# Antibody variants against PRTRC system protein C

Our target was the bacterial PRTRC system protein C: MAIQTTTLTRSFSYGGMTLPDPGKSLSLEDVRDVYAAAYPELVSASIEGPEKRGDNLIYTFKKGVGTKG

We started from this antibody Fv, numbered sequentially along each chain: VH: EVQLVESGGGLVQPGGSLRLSCAASGFTGKELQMNWVRQAPGKGLEWVGEIISLKKGNTTHYAESVKGRFTISRDDSKNSLYLQMNSLKTEDTAVYYCARMEPVPGSGGTMGWVMDPWGQGTTVTVSS VL: DIVMTQTPLSLSVTPGQPASISCKSSQSLDDPVLPPNLNWVLQKPGQSPQRLIYEASNRASGVPDRFSGSGSGTDFTLKISRVEAEDVGVYYCMQGDVPYTFGQGTKLEIK

The predicted pose of the binder on its target:
């Protein structure tokens, strides 16, 4: 398959930081769990978005807000 | 200090099986992304596969050259990573390293991933 | 799979002189919001590989500032401004999108 065509990619945001996608096959919740190894507070974070920026979809992790965000 | 030590290498005939271990020390027990990388004699590095430990269970990915023959697993009670190698071929002869994939701060408010640390390696020889 | 091609495959350098290693990818490693996921790894004689550069240009912890990385798209470069005896070994580039792939390696020797 030719990969030179434009496709949508995803990235993640937490605390003003941009986080790379650790694996395209991972669900959004799986990605959160991967980054929870570095940021333990993410274990219960909500996932907002996506916000589309060009060919990129940005998902934002929001910590510590409880059930409402 | 985090340290990784591989073991279980040896001489095996084509078609045989071998299980490699990677013992971790100095970890908190929360390192979630581990890799196997191999190096054939006199050759460069080749990625073999990864295991990502998720709350719902582990996810693995493999290089095409080993898919269906090799299986990565872990045992949290022993802080150990395993590589089960089945249907071994002579081209599987290599030094096998385990390595951690660790997130680190990058430039401009980004996060990067670094393969660090690496173990010392264990040698697998597949020969008639 | 993304093929990574290094040149030269072997390099012999007088101590104190610069060295430059090229790595080309079969596909662009550009990303809209992140630096390229291109890493450099050093394997010193008789040792395991060790980290050197990540995100094309960031030095990993403990790496001397004589090492610098640059590049984008398909073309990346590792430079050593003044080669020292401890820099001897094989340098690999690696792209960090699964499946991870390495260049063939560049052996750096002192002459």
């Amino acid at each position: 398959m030719a990969i030179q065509t434009t496709t949508l990619t995803r990235s993640f945001s937490y605390g003003g930081m941009t986080l790379p996608d650790p694996g395209k096959s991972l669900s959004l919740e799986d990605v959160r769990d991967v980054y929870a190894a570095a940021y333990p507070e993410l274990v219960s974070a909500s996932i907002e978005g996506p916000e589309k920026r060009g060919d990129n979809l940005i998902y934002t992790f929001k910590k510590g807000v409880g059930t409402k965000g | 200090e985090v340290q990784l030590v591989e073991s279980g290498g040896g001489l095996v005939q084509p078609g045989g099986s071998l299980r490699l271990s990677c013992a971790a020390s100095g970890f908190t027990g929360k390192e979630l992304q581990m890799n196997w990388v191999r190096q054939a004699p006199g050759k460069g590095l080749e990625w073999v596969g990864e295991i990502i430990s998720l709350k719902k269970g582990n996810t693995t990915h493999y290089a095409e050259s080993v898919k269906g023959r090799f299986t990565i697993s872990r045992d949290d009670s022993k802080n150990s990573l395993y590589l089960q190698m089945n249907s071994l071929k002579t081209e599987d002869t290599a030094v096998y390293y385990c390595a951690r994939m660790e997130p680190v701060p990058g430039s401009g408010g980004t996060m990067g991933w670094v393969m660090d640390p690496w173990g010392q390696g264990t040698t697998v020889t597949v020969s008639s | 799979d993304i093929v990574m091609t290094q040149t030269p495959l072997s390099l012999s350098v007088t101590p104190g002189q610069p060295a430059s290693i090229s790595c080309k990818s079969s596909q662009s490693l550009d990303d809209p919001v992140l630096p390229p996921n291109l890493n450099w790894v050093l394997q010193k004689p008789g040792q395991s590989p060790q980290r050197l550069i990540y995100e094309a240009s960031n030095r990993a912890s403990g790496v001397p500032d004589r090492f610098s990385g640059s590049g984008s798209g398909t073309d990346f470069t590792l430079k050593i401004s003044r080669v020292e005896a401890e820099d001897v070994g094989v340098y690999y580039c690696m792209q960090g999108d699964v499946p991870y792939t390495f260049g063939q390696g560049t052996k750096l020797e002192i002459k």

Every structure and outcome here was computed rather than measured, with effects on binding judged by scoring the interfaces of predicted complexes.

## Heavy-chain L32F/L54Y

Our first design, heavy-chain L32F/L54Y, was inferior to the start by the score. Leu32 in CDR-H1 had rested against target Ala37, and Leu54 in CDR-H2 against target Asp30. With both rings installed, the complex could not be modelled reliably. They may have been too bulky, but we could not blame either alone. The start remained the working design.

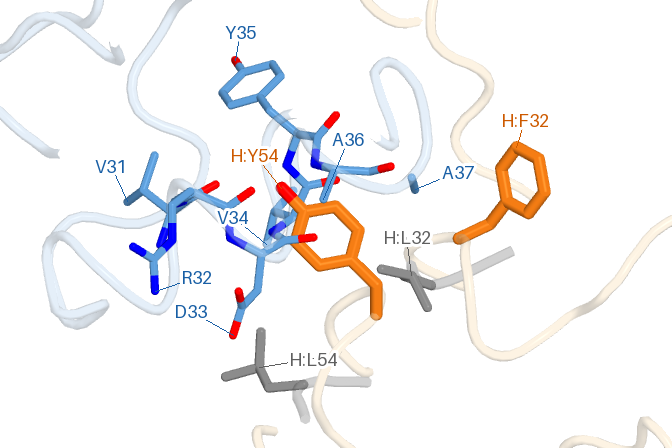
Heavy-chain L32F/L54Y laid onto the earlier pose near target Val34 and Ala37, with old side chains gray, new ones orange and target residues blue. Here and below, any dashes link polar atoms that lie close in one sampled model; the text follows the consensus of the predictions, so the two can differ.

## Heavy-chain K30R

Heavy-chain K30R left the score about level. Lysine and arginine alike only grazed target Ala37 from CDR-H1, so the exchange of positive side chains added no new partner. Elsewhere, light-chain Val33 lost its contact with target Asn56. We stayed with the starting sequence.

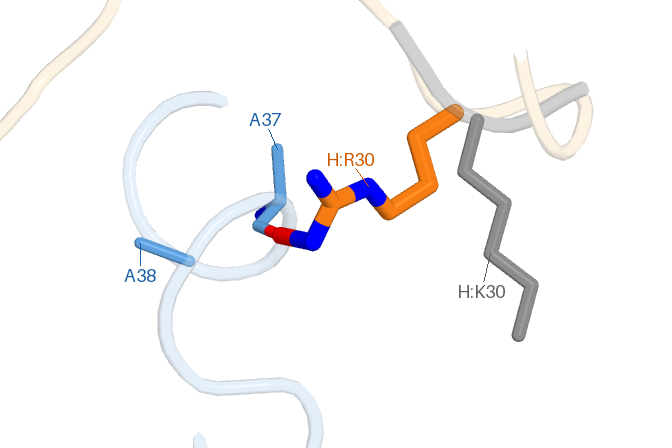
Heavy-chain K30R beside target Ala37 and Ala38.

## Heavy-chain L54N

By the score, heavy-chain L54N was inferior, and it was dropped. Asparagine is close to leucine in size but polar, so leucine's nonpolar packing against target Asp30 may have mattered. We had no dependable model of the variant to check that against.

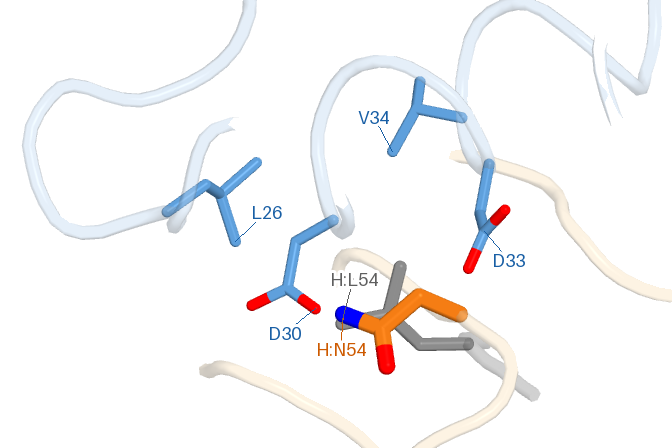
Heavy-chain L54N near target Leu26, Asp30, Asp33 and Val34.

## Heavy-chain P103L

Heavy-chain P103L, in CDR-H3, proved superior by the score. Proline had only brushed target Ala38, whereas leucine lay against target Tyr35 and Tyr39. A longer hydrophobic side chain plausibly suited those aromatic rings. Heavy-chain Leu32 also picked up target Val34, while heavy-chain Met111 gave up Tyr39. This became the working design.

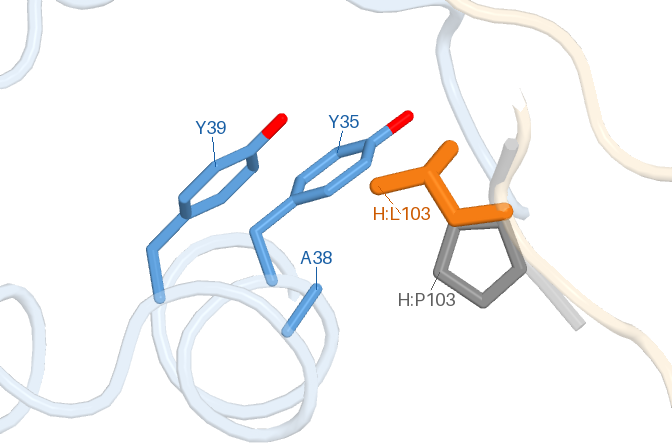
Heavy-chain P103L with target Tyr35, Ala38 and Tyr39.

## Heavy-chain M111S / light-chain L34V

Combining heavy-chain M111S with light-chain L34V gave a far inferior score. Consider what the original residues did. Met111 in CDR-H3 covered target Met17 and Leu19 and made a backbone-to-backbone hydrogen bond with Thr18. Leu34 in CDR-L1 met the same stretch of target at Thr18 and Pro20. Shortening both probably stripped away hydrophobic packing, though no trustworthy pose emerged to show it. Neither edit was kept.

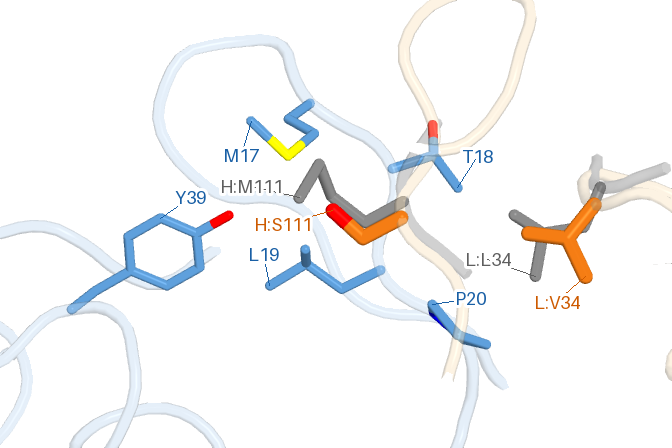
Heavy-chain M111S and light-chain L34V around target Met17, Thr18, Leu19 and Pro20.

## Light-chain L34T

Light-chain L34T, on its own, scored as far inferior and was discarded. The antibody could no longer be placed with confidence. Threonine, like valine, is shorter than leucine and branches next to the backbone, so a reasonable inference is that target Thr18 and Pro20 called for leucine's reach.

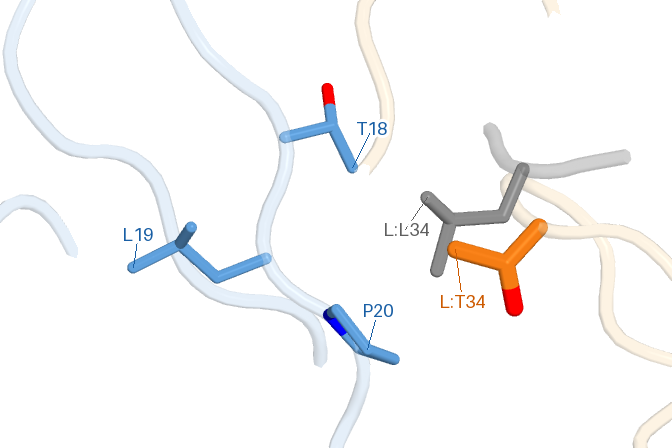
Light-chain L34T beside target Thr18, Leu19 and Pro20.

## Heavy-chain L32I/M111I

Heavy-chain L32I/M111I was comparable to the working design by the score. Ile111 preserved methionine's contacts with target Met17 and Leu19, along with the backbone bond to Thr18, suggesting that another hydrophobic residue could serve here. Ile32 lost leucine's steady contacts with target Val34 and Ala37, yet the pair showed no clear net cost. Neither edit went forward.

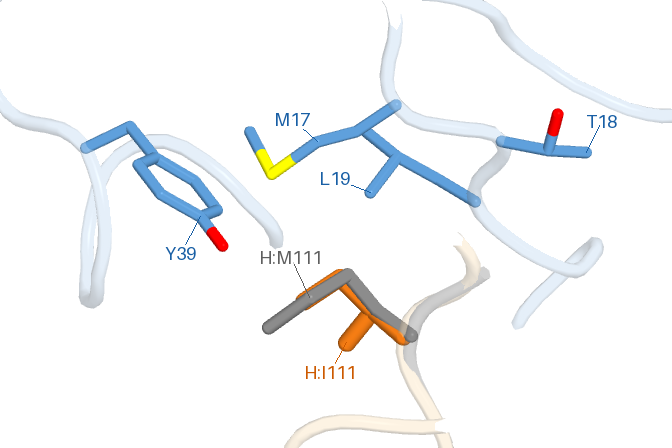
Heavy-chain M111I with target Met17, Thr18, Leu19 and Tyr39.

## Heavy-chain T110Q / light-chain V33S

The design carrying heavy-chain T110Q and light-chain V33S came out inferior by the score. Heavy-chain position 110 only skimmed target Thr18, before and after. Light-chain position 33 traded packing against target Asn56 for a hydrogen bond to Ser11, and light-chain Asp97 gained a salt bridge with target Lys24. Perhaps these polar contacts, which compete with water, did not repay the lost packing. The pair was set aside.

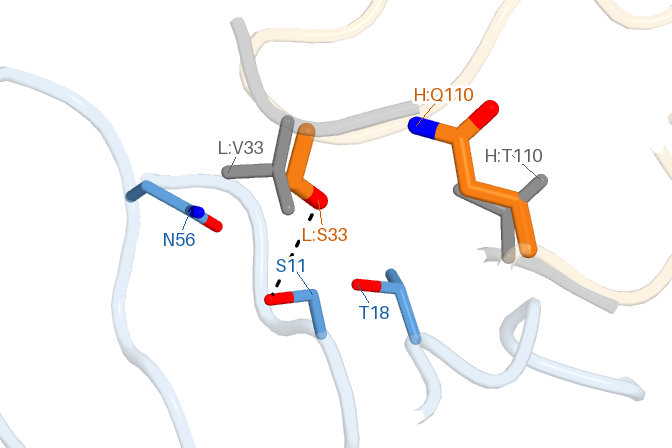
Heavy-chain T110Q and light-chain V33S near target Ser11, Thr18 and Asn56.

## Heavy-chain W113Y

The score hardly moved with heavy-chain W113Y. In CDR-H3, tryptophan had leaned on the target's helical Val34 and Tyr35 and hydrogen-bonded to Tyr35. Tyrosine also made that bond but lay against target Pro20 and Pro22, while heavy-chain Ile52 gained target Leu26. One set of contacts apparently balanced the other, and Trp113 stayed.

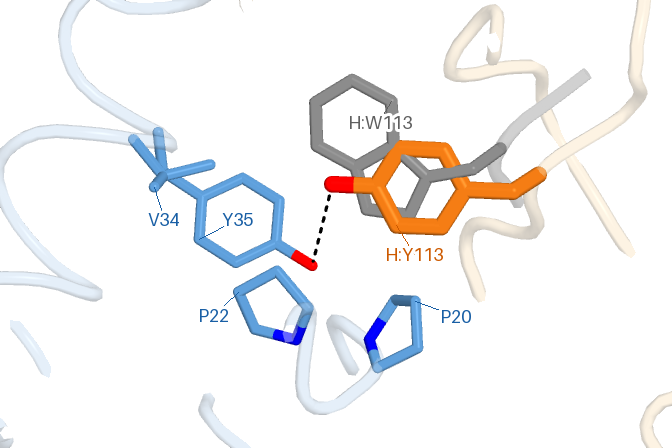
Heavy-chain W113Y among target Pro20, Pro22, Val34 and Tyr35.

## Heavy-chain M111H

Heavy-chain M111H was inferior by the score. Histidine retained the contacts with target Met17, Thr18 and Leu19 and even added a hydrogen bond to Tyr39, so contacts alone did not explain the result. Placing a polar ring against hydrophobic side chains may have carried a cost. We kept methionine.

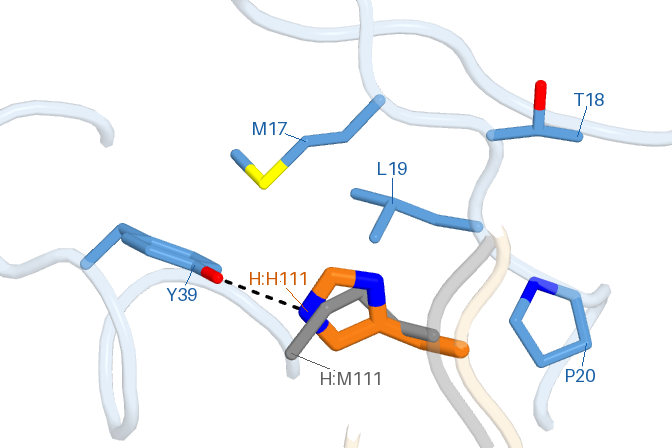
Heavy-chain M111H with target Met17, Thr18, Leu19 and Tyr39.

## Light-chain P32I

Light-chain P32I roughly tied with the working design. This CDR-L1 position shifted its contact from target Asn56 to Gly54. Its neighbors adjusted too: light-chain Asp31 gained a hydrogen bond to Asn56, and light-chain Val33 moved from Asn56 to target Thr18. The loop seemed to rearrange without net benefit, and proline remained.

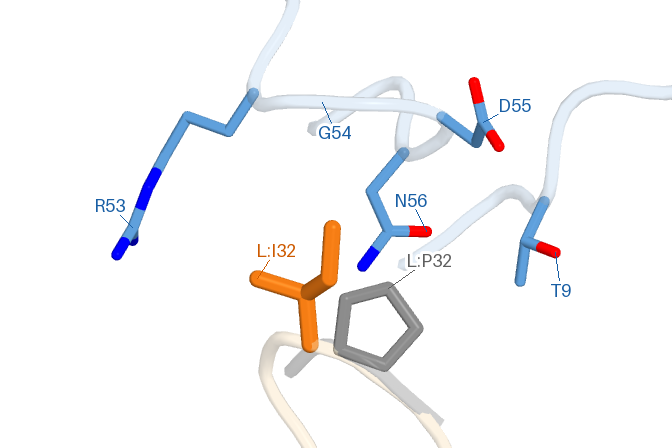
Light-chain P32I near target Arg53, Gly54, Asp55 and Asn56.

## Heavy-chain L32P

With heavy-chain L32P, we obtained a superior score. Proline touched the same target residues as leucine, Val34 and Ala37. Farther off, light-chain Asp31 gained a hydrogen bond to target Thr9, and heavy-chain Lys55 lost its packing against target Asp33. Those exchanges offered no clear explanation, but proline restricts the backbone and may have steadied CDR-H1 against the helix. The working design now carried heavy-chain L32P/P103L.

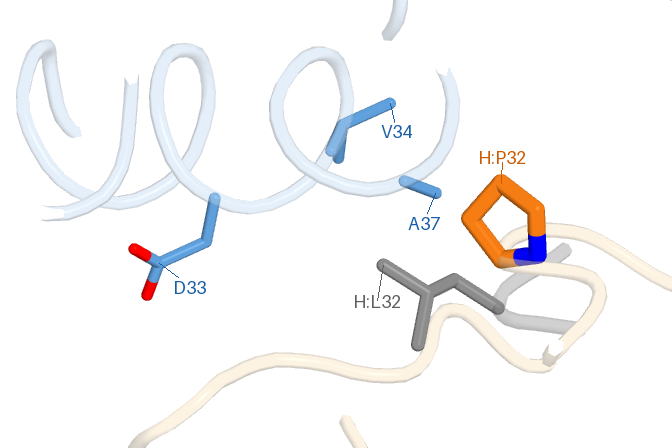
Heavy-chain L32P beside target Asp33, Val34 and Ala37.

## Heavy-chain W113Q / light-chain P32Q

Together, heavy-chain W113Q and light-chain P32Q were far inferior by the score. In the working design, Trp113 spanned target Pro20, Val34 and Tyr35, with a hydrogen bond to Tyr35; glutamine kept only Pro20. Light-chain Gln32 left target Asn56 to rest on Asp55 and hydrogen-bond to its backbone, and light-chain Asp31 lost target Thr9. Packing gained elsewhere, including at target Thr18 and Leu19, did not compensate. Losing the aromatic ring was a plausible cause, although neither edit was tested alone. Both were dropped.

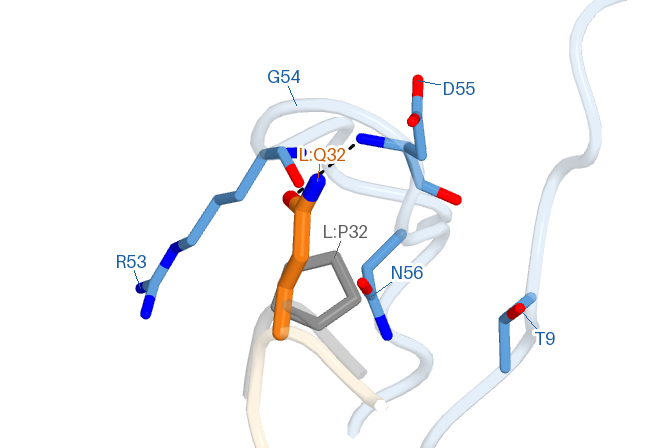
Light-chain P32Q near target Thr9, Asp55 and Asn56.

## Heavy-chain L103V

Heavy-chain L103V produced an inferior score. Leucine had pressed against target Tyr35, while valine scarcely reached Tyr35 or Ala38. The bond from light-chain Asp31 to target Thr9 also disappeared. Recall that proline made little contact here too, which suggested that length mattered. Leucine stayed.

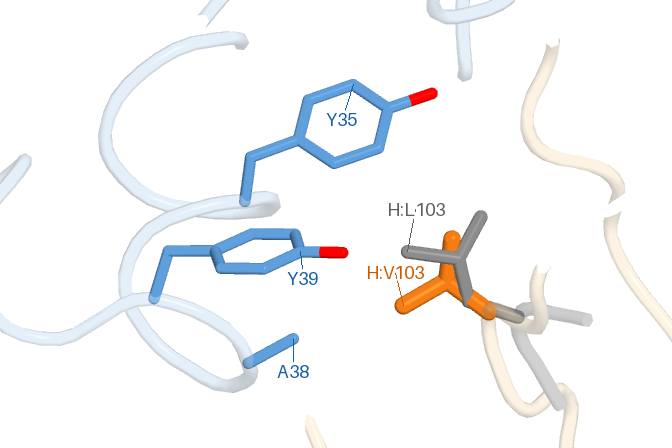
Heavy-chain L103V with target Tyr35, Ala38 and Tyr39.

## Heavy-chain W113F

By the score, heavy-chain W113F was on a par with the working design. Phenylalanine held target Pro20 and Tyr35, exchanged Val34 for Pro22, and lacked the hydrogen bond to Tyr35. Heavy-chain Gln33 gained one to the backbone of target Pro22. Alongside the tyrosine result, this suggested that the ring mattered more than its hydrogen bond. The edit was not adopted.

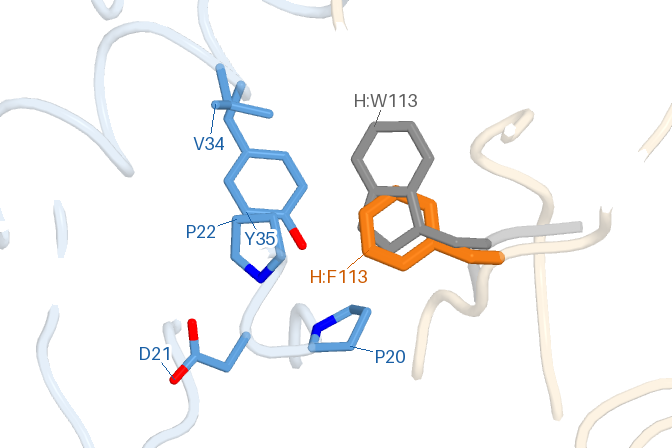
Heavy-chain W113F among target Pro20, Pro22, Val34 and Tyr35.

## Heavy-chain K30R/Q33M

Heavy-chain K30R/Q33M was superior by the score. Where lysine had grazed target Ala37, arginine now lay against Asp33 and Ala37, forming a salt bridge with Asp33 and a hydrogen bond to its backbone. Heavy-chain Met33 settled onto the nonpolar ring of target Pro22, which glutamine had only brushed. Remember that K30R alone had made little difference in the starting design. The gain could therefore have come from methionine, from arginine in its altered loop, or from both. Both were kept.

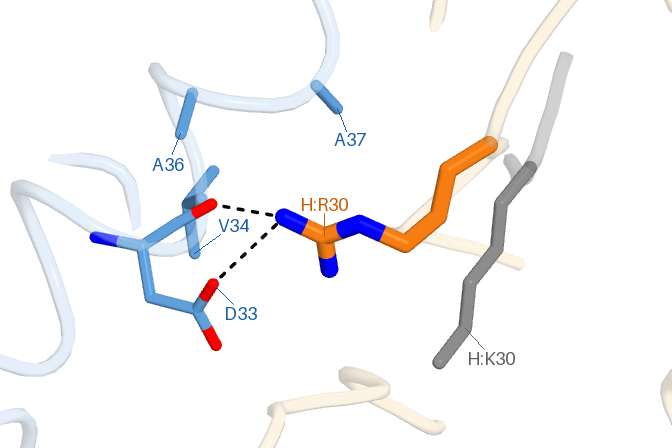
Heavy-chain K30R beside target Asp33, Val34, Ala36 and Ala37.

## What this target wants from a binder

The best design overall carried heavy-chain K30R/L32P/Q33M/P103L. It was far superior to the start by the score, and its interface was predicted with confidence.

Here is its sequence: VH: EVQLVESGGGLVQPGGSLRLSCAASGFTGREPMMNWVRQAPGKGLEWVGEIISLKKGNTTHYAESVKGRFTISRDDSKNSLYLQMNSLKTEDTAVYYCARMELVPGSGGTMGWVMDPWGQGTTVTVSS VL: DIVMTQTPLSLSVTPGQPASISCKSSQSLDDPVLPPNLNWVLQKPGQSPQRLIYEASNRASGVPDRFSGSGSGTDFTLKISRVEAEDVGVYYCMQGDVPYTFGQGTKLEIK

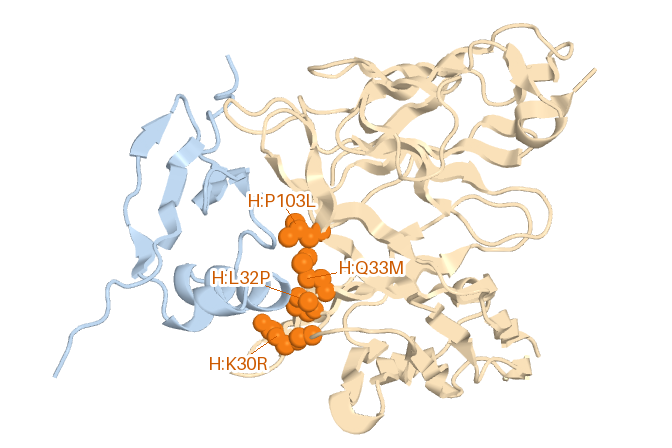
The whole final complex, with the target pale blue, the binder pale orange and the side chains that differ from the start as orange spheres.

The predictions favored hydrophobic coverage of the target's Met17 to Pro22 stretch and of its Val34, Tyr35 and Tyr39. On the heavy chain, that meant leucine's reach at 103, methionine or isoleucine at 111, and an aromatic ring at 113, with the backbones of Gly109 and Met111 bonded to target Thr18. On the light chain, it meant Leu34 against target Thr18 and Pro20, with Asp31, Pro32 and Val33 gathered around target Asn56.

Along the target's helix, they favored heavy-chain Pro32 and Leu54. The best model also paired positive heavy-chain Arg30 and Lys56 with target Asp33 and Asp30, respectively, and set heavy-chain Met33 on target Pro22.

For predicted binding, the choices to avoid were short side chains at light-chain 34 or heavy-chain 103, and polar replacements at heavy-chain 54 or 111. Paired edits also cast doubt on rings at both heavy-chain 32 and 54, and on removing the ring at heavy-chain 113. An added hydrogen bond did not by itself promise stronger predicted binding.